# Reading a Binding Site Through Its Mutants

The target is a DUF2946 family protein from Paludibacterium, possibly one domain of it. The binder is a 72-residue minibinder made of three helices.

Target sequence: MDEIVLKAMAKWPNTPAVYGWLRLDARGQWWIREERLGNPAMTDFFHRNYGRDSAGRFYVQNGPQRVYVSLDVAPYVASPGESGWLTLPWSEQDRARTAYMTPDGMLFLELGGELAVVDDRCLAGVVASGLPDWDGDMRHLPAWFIPSDQEARIPLCPETLPRLLSQYGIIREPKAQISR

Starting binder: MTAREKIIKHLDEVVEDYKEYPEENKKIFLKLFKIGYAEALYNFYVIEDGLKDITKKEVEEIYEEYLKIMEK

The two are predicted to dock like this:
């Protein structure tokens, strides 16, 4: 996170929170309600100041304001990079340790302890290289995935999205806690 | 302290920090500050704290005054 944001969080450890305005889609694009955010300075700020609370809710910190994020699929979106995996939002990451595939063909990776969905625009290429002998039939899903040309294969587990979110403690739709 | 006093103190501190932001950061801050923050102030200081000295409309009025200061 940016230094000015960290100072604000220390100054205001409990801050007013915003819900239902900011969304991250399955391609790593940001939306305020119905409008996609295309401004690189703004999206770079979001990537630098993205966090997770102890309840598994993801947010962007804007000084004293916490803006909770609605997730279309996962808190991170992965794509192949030059020397590994790129994520949006940015995360510090090691190698992928586990891969998951859902019945509808979405591919997920555990990267640095975080759950990422593979961007659908690169998915076909990722599957071709990572599952080279797979015929595309879910009944024949291999037990192993090859994350890159030069890395050892990792487990590939069939799983549903709701169970993955539960396993990683992820809240897709953060909501205000209103006392009744 | 009353919810009104807490909100004013908070917003005074926010404006003081905001004045020191680089210009690019001011633009980003204001865009996000305009999305739902008045409601967030009301929920945090009135609803969650259980204080009833101020209405939602009054919180919006205070928020709008501070927004004008920052947009100046």
């Amino acid at each position: 996170m940016d230094e000015i944001v960290l100072k604000a969080m220390a100054k205001w450890p409990n801050t007013p929170a915003v819900y239902g305005w900011l969304r991250l889609d399955a391609r790593g694009q940001w939306w305020i309600r119905e409008e996609r955010l295309g401004n690189p300075a703004m999206t770079d700020f979001f990537h630098r100041n993205y966090g997770r609370d102890s309840a598994g809710r993801f947010y962007v910190q804007n000084g004293p304001q916490r803006v909770y994020v609605s997730l279309d699929v996962a808190p991170y979106v992965a794509s192949p990079g030059e020397s590994g995996w790129l994520t949006l939002p940015w995360s510090e990451q090691d190698r992928a340790r586990t891969a998951y595939m859902t019945p509808d063909g979405m591919l997920f990776l555990e990267l640095g302890g975080e759950l990422a969905v593979v961007d659908d625009r690169c998915l076909a290429g990722v599957v071709a290289s990572g599952l080279p002998d797979w015929d595309g039939d879910m009944r024949h899903l291999p037990a192993w995935f090859i994350p890159s040309d030069q890395e050892a294969r990792i487990p590939l587990c069939p799983e549903t999205l709701p169970r993955l979110l539960s396993q990683y403690g992820i809240i897709r739709e953060p909501k205000a806690q209103i006392s009744r | 302290m009353t919810a009104r006093e807490k909100i004013i103190k908070h917003l005074d501190e926010v404006v003081e920090d905001y004045k020191e932001y680089p210009e690019e950061n001011k633009k980003i801050f204001l865009k996000l500050f305009k999305i739902g923050y008045a409601e967030a102030l009301y929920n945090f200081y009135v609803i969650e704290d259980g204080l009833k000295d101020i209405t939602k409309k009054e919180v919006e009025e205070i928020y709008e005054e501070y927004l004008k200061i920052m947009e100046k």

The target's site is mostly greasy. Helix residues I4, A8, M42 and F45 lie near a loop containing W12 and P16, with N62, P64 and Q65 alongside. K11 adds a positive charge. In the starting binder, helix 1 sits on W12 and P64, helix 2 runs over M42, F45 and N62, and helix 3 rests on P16.

All structures and binding effects here are computer predictions; none has been measured in a laboratory. Each mutant is compared with the parent, the best design so far.

## 1. H10F + D17F + F44Q

Does H10F + D17F + F44Q make the starting binder less effective at binding the target? In helix 1, H10 packs on target W12 and P64, while D17 pairs with K11 and touches W12. In helix 3, F44 covers N14, T15 and P16.

No, the mutant is predicted to be more effective, and it becomes the parent. F10 now also reaches T15 and P16. F17 gives up K11 but spreads over I4, A8, W12, G63 and P64. Q44 keeps P16 and hydrogen-bonds to N14's backbone. The likely reason is that aromatic rings in helix 1 suit this greasy surface, though the three mutations are not separated.

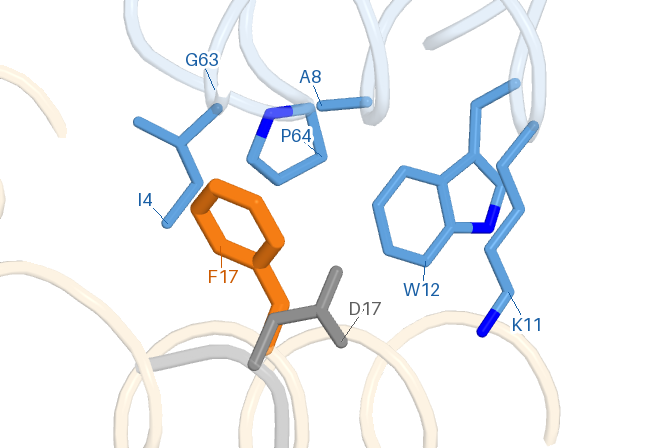
D17F with target residues I4, A8, K11, W12, G63 and P64; the old side chain is gray, the new one orange and the target's residues blue. Only one of the repeated predictions is pictured each time, with dashes for its possible hydrogen bonds; the text counts only contacts that most of the models share.

## 2. Y21Q + Y37N + Y45F

Is binding preserved in the Y21Q + Y37N + Y45F mutant? Loop residue Y21 packs on target I4 and F45 and hydrogen-bonds to N62. Y37, in the next loop, packs on P16, V18 and Q65, and Y45 in helix 3 leans on P16.

No, it is predicted to be reduced, so the parent stays. Q21 only grazes I4, and N37 keeps just a hydrogen bond to Q65, while the binder's F45 still packs on P16. Losing two aromatic rings from the loops probably costs more than the new polar groups return.

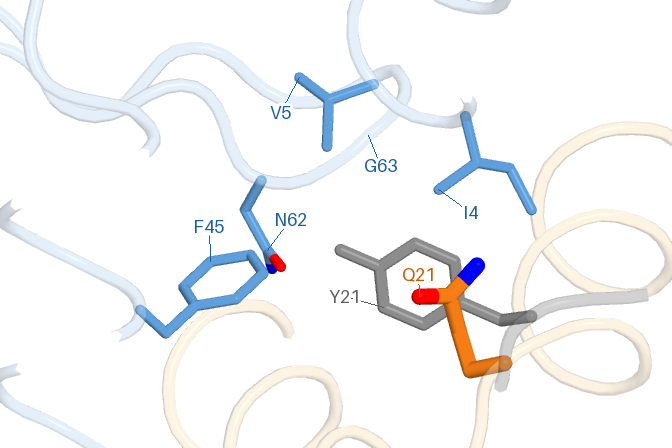
Y21Q with target residues I4, V5, F45, N62 and G63.

## 3. Y21W + Y37H

If the Y21W + Y37H mutant were made, would it lose its grip on the target? The parent still has both tyrosines, with the contacts just described.

No, its grip is predicted to stay about the same, and the parent is kept. W21 packs on target I4, V5, F45 and G63 but drops the N62 hydrogen bond. H37 holds Q65 but leaves P16 and V18. The larger ring at 21 may offset what is lost at 37.

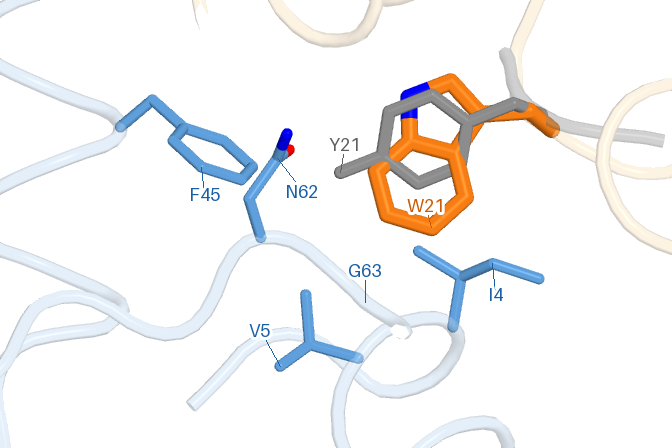
Y21W with target residues I4, V5, F45, N62 and G63.

## 4. F10S + F29V + A40E

Does F10S + F29V + A40E weaken the binder? F10 covers target W12, T15, P16 and P64. F29, in helix 2, packs on N62 and P64, and its backbone hydrogen-bonds to N62. A40, at the start of helix 3, sits against P16, A17 and V18.

Yes, it is predicted to be less effective, and the parent stays. S10 scarcely meets P16, V29 keeps only the backbone bond, and E40 keeps only V18. Small or charged side chains probably cover this greasy surface poorly, but no single mutation can be blamed.

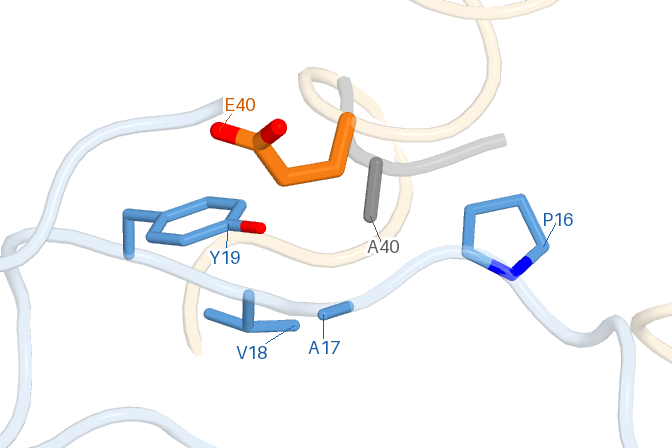
A40E with target residues P16, A17, V18 and Y19.

## 5. Y21L + I35E

Is binding preserved in the Y21L + I35E mutant? Y21 has its contacts with target I4, F45 and N62. I35, near the end of helix 2, packs on W21 and I32.

It is preserved and predicted to improve, so both mutations carry forward. L21 keeps only I4. The binder's E35 still packs on W21 and I32, and adds a salt bridge to target R33 as well as a backbone hydrogen bond to it. Pairing opposite charges is the likelier source of the gain, since position 21 loses contacts.

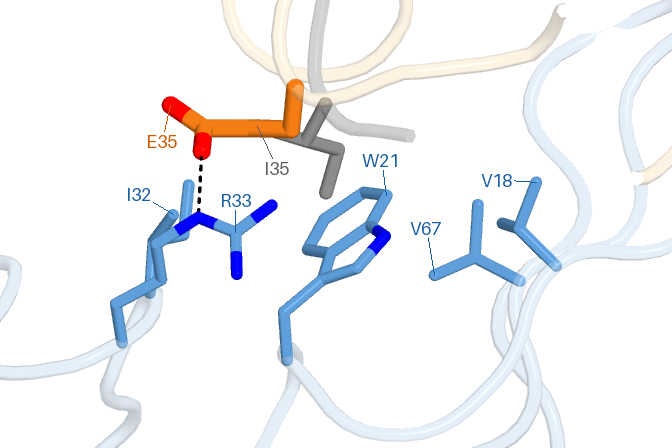
I35E with target residues V18, W21, I32, R33 and V67.

## 6. E13Q + L21I + F29R

Would the E13Q + L21I + F29R mutant lose its grip? In helix 1, E13 packs on target W12 and hydrogen-bonds to it. L21 packs on I4, and F29 on N62 and P64.

Yes, its grip is predicted to loosen greatly, and the parent stays. Q13 keeps both W12 contacts, but I21 hardly meets I4. R29 gains a salt bridge to D2 and touches F45, yet leaves P64. The new charge pair evidently does not make up for the rest, perhaps because arginine replaces a greasy ring.

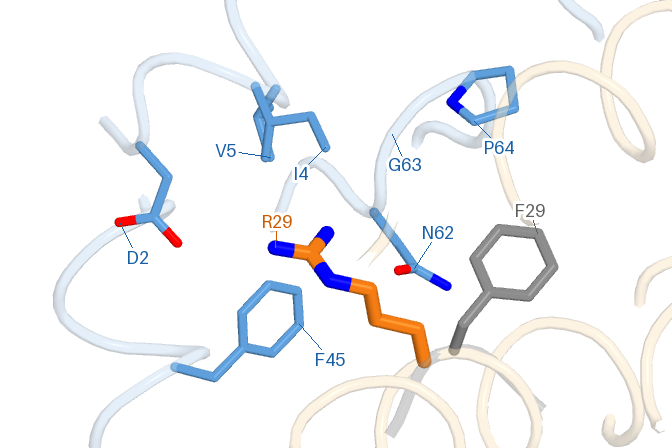
F29R with target residues D2, I4, V5, F45, N62, G63 and P64.

## 7. V14L + F33G

Does V14L + F33G make the binder less effective? V14 in helix 1 packs on target P64, while F33 in helix 2 only brushes N62 and Q65.

Yes, it is predicted to be far less effective, and the parent is unchanged. L14 still packs on P64 and G33 still brushes Q65, so direct contacts explain little. One possibility is that glycine, which is flexible, loosens helix 2.

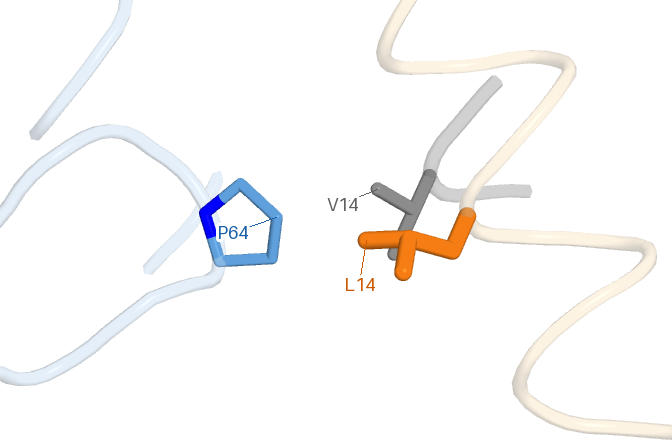
V14L with target residue P64.

## 8. E13L + K31F + Q44F

Is binding preserved in the E13L + K31F + Q44F mutant? E13 hydrogen-bonds to target W12. K31, in helix 2, packs on I32 and M42 and forms a salt bridge with target E35. Q44 bonds to N14's backbone and touches P16.

No, it is predicted to be greatly reduced, so the parent remains. L13 and F31 keep their packing, and F44 gains N14 and T15, but all three side chains lose their polar bonds. Those losses together are the likely cause.

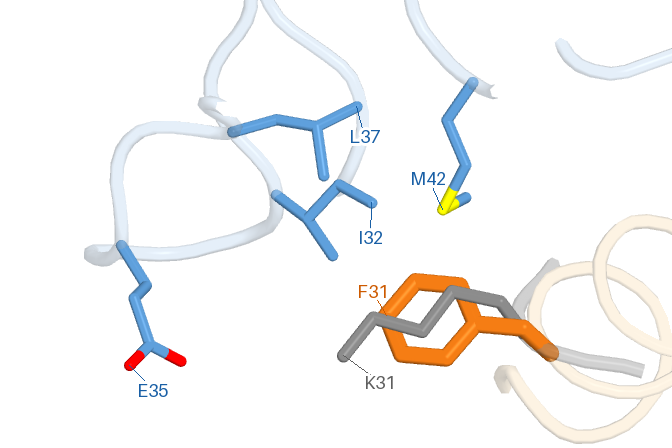
K31F with target residues I32, E35, L37 and M42.

## 9. F29S + I47V

If the F29S + I47V mutant were made, would its grip loosen? F29 packs on target N62 and P64, and I47, late in helix 3, barely meets I178.

No, its grip is predicted to stay about the same, and the parent is kept. S29 loses the packing but hydrogen-bonds to N62 through its side chain as well as its backbone, which may balance the account. V47 has no steady contact.

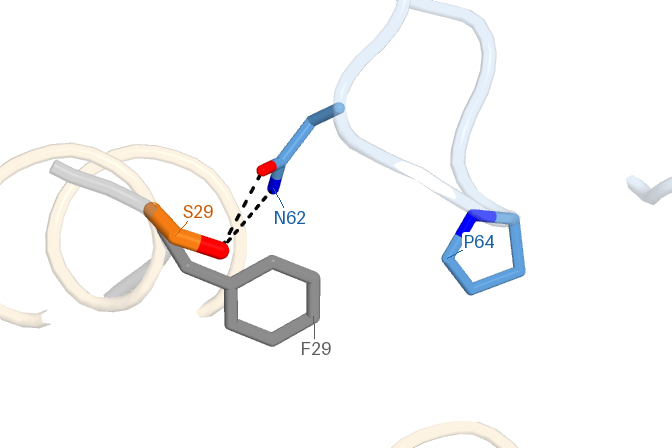
F29S with target residues N62 and P64.

## 10. K31Y + F33M + Y37H

Does K31Y + F33M + Y37H impair binding? K31 pairs with target E35, F33 brushes N62 and Q65, and Y37 packs on P16, V18 and Q65 while hydrogen-bonding to P16's backbone.

Yes, the mutant is predicted to be far less effective, and the parent stays. Y31 keeps I32 and M42 without the salt bridge, M33 packs on Q65, and H37 loses V18 and the P16 bond. The missing positive charge at 31 is a plausible cause, though not an isolated one.

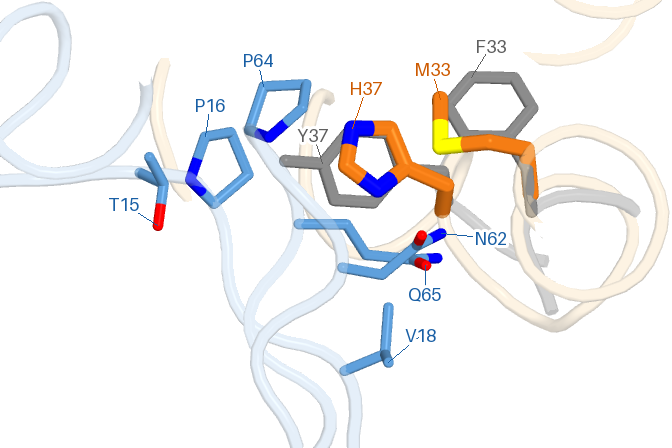
Y37H and F33M with target residues T15, P16, V18, N62, P64 and Q65.

## 11. F17N + Y37D

Is binding preserved in the F17N + Y37D mutant? F17 spans target I4, A8, W12, G63 and P64, and Y37 holds P16, V18 and Q65.

No, a large reduction is predicted, and the parent stands. N17 just skims A8, G63 and P64, and D37 has no steady contact. Two small polar side chains probably cannot replace two aromatic rings.

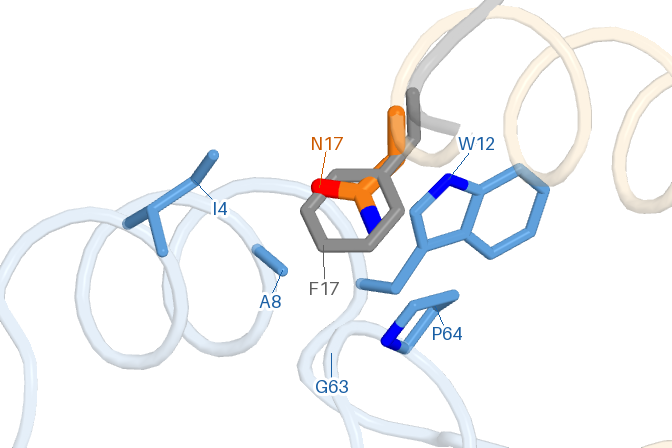
F17N with target residues I4, A8, W12, G63 and P64.

## 12. K31E + E35V

Would the K31E + E35V mutant lose its grip? K31 pairs with target E35, and the binder's own E35 pairs with target R33.

Yes, its grip is predicted to loosen greatly, and the parent remains. E31 keeps only M42, and V35 keeps W21 and I32 but neither bond to R33. Both salt bridges are gone, and E31 probably repels target E35.

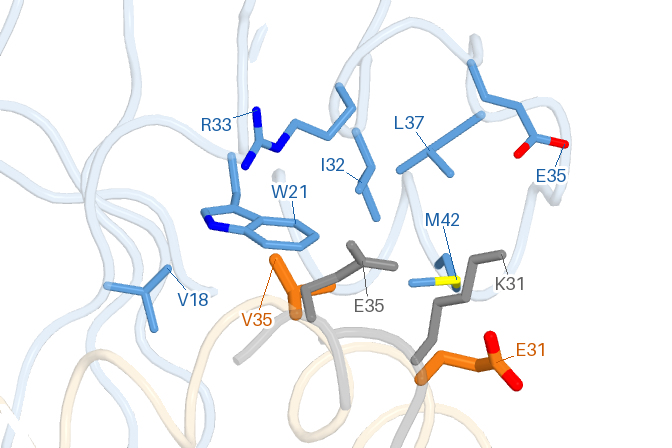
E35V and K31E with target residues V18, W21, I32, R33, E35, L37 and M42.

## 13. V14I + E35Q

Does V14I + E35Q leave the binder less effective? V14 packs on target P64. The binder's E35 packs on W21 and I32 and bonds to R33 through both side chain and backbone.

No, it is predicted to be more effective, and both mutations join the parent. I14 still packs on P64. Q35 keeps the packing and the backbone bond, and swaps the salt bridge for a hydrogen bond. The contacts barely change, so they do not explain the gain.

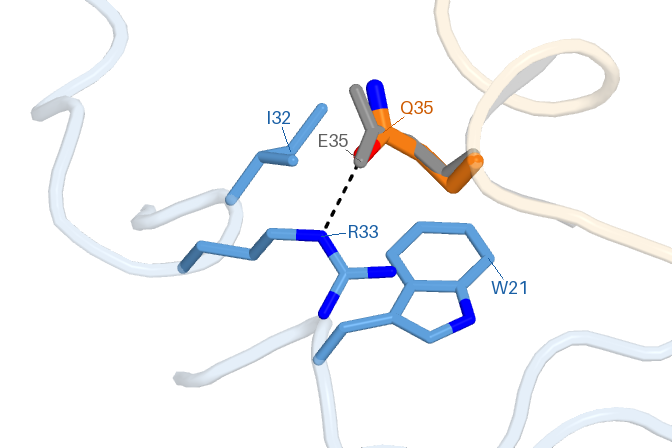
E35Q with target residues W21, I32 and R33.

## 14. I28M + L41E + I47V

Is binding preserved in the I28M + L41E + I47V mutant? I28, in helix 2, packs on target M42 and F45. L41 grazes P16, and I47 grazes I178.

No, it is predicted to be far weaker, and the parent stays. M28 even adds F46, E41 still grazes P16, and V47 touches nothing steadily. Direct contacts do not account for the drop; a charge replacing greasy L41 is one suspect.

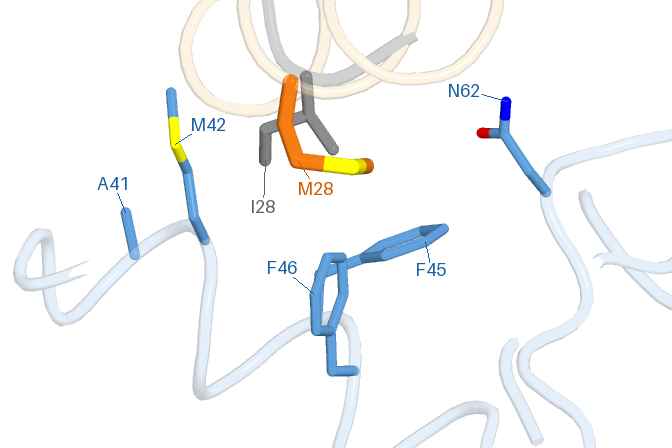
I28M with target residues A41, M42, F45, F46 and N62.

## 15. A40V + E48L

If the A40V + E48L mutant were made, would its grip slacken? A40 packs on target P16, and E48, late in helix 3, on I178.

Yes, a marked loosening is predicted, and the parent is kept. V40 trades P16 for V18, L48 has no steady contact, and F10 loses W12 and P64. Valine's extra bulk may shift the fit.

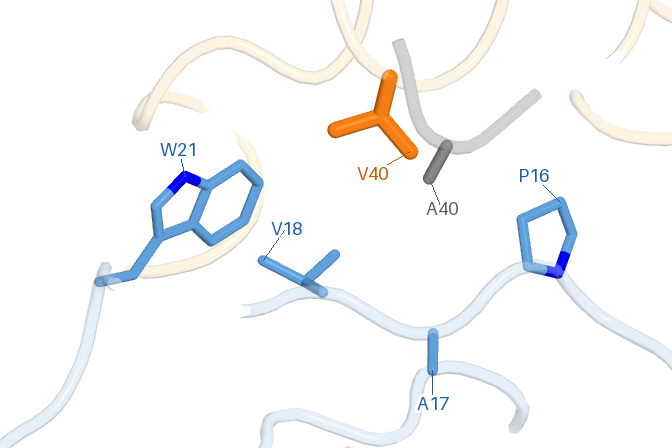
A40V with target residues P16, A17, V18 and W21.

## 16. Q35P + A40G + Q44K

Does Q35P + A40G + Q44K reduce the binder's effectiveness? Q35 bonds to target R33 and packs on W21 and I32, A40 packs on P16, and Q44 bonds to N14's backbone and touches P16.

Yes, it is predicted to be far less effective, and the parent is unchanged. P35 keeps W21 but loses R33 and I32, G40 merely skims the loop, and K44 keeps P16 without the N14 bond. Proline's poor fit within helices is a likely contributor.

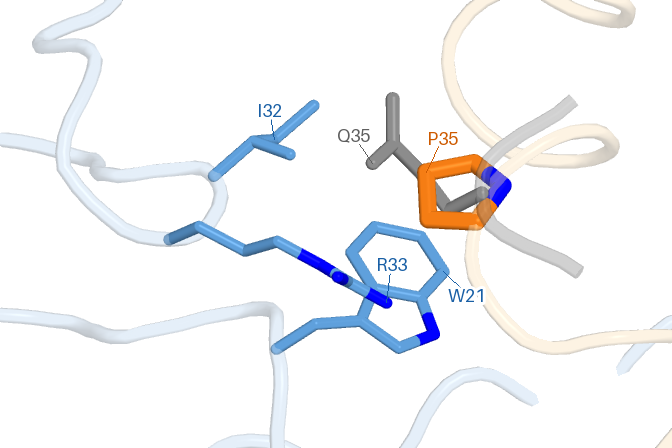
Q35P with target residues W21, I32 and R33.

## What this target wants

The last parent is the best design overall, predicted to bind far better than the starting binder. It carries H10F, V14I, D17F, Y21L, I35Q and F44Q.

Final binder: MTAREKIIKFLDEIVEFYKELPEENKKIFLKLFKQGYAEALYNQYVIEDGLKDITKKEVEEIYEEYLKIMEK

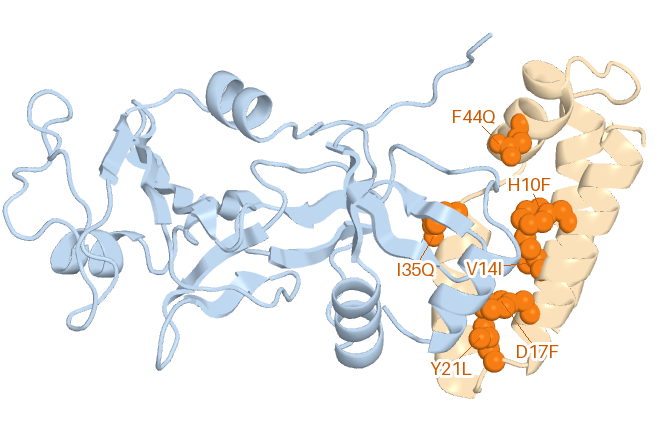
The whole final complex, with the target pale blue, the binder pale orange and the side chains that differ from the start shown as orange spheres.

The predictions favor aromatic rings at 10 and 17, spread over target W12, P64 and their greasy neighbors. Position 37 also favors tyrosine: histidine is tolerated in one mutant, but asparagine and aspartate appear only in weaker ones.

Helix 2 needs matched polar groups at its edge. K31 suits target E35, and its replacements F, Y and E all fall in much weaker mutants. At 35, a side chain that packs on W21 and also bonds to R33 looks best; E and Q both serve, while V and P appear in failures. Position 29 is more forgiving, since serine can stand in for phenylalanine, but arginine comes with a large loss.

In helix 3, alanine at 40 is favored over E, V and G, and glutamine at 44 over F and K. Most of these mutations came in company, so each is a lean rather than a proof. The things to avoid are small polar residues where rings cover the greasy surface, an acid facing target E35, and, more tentatively, glycine or proline within helix 2.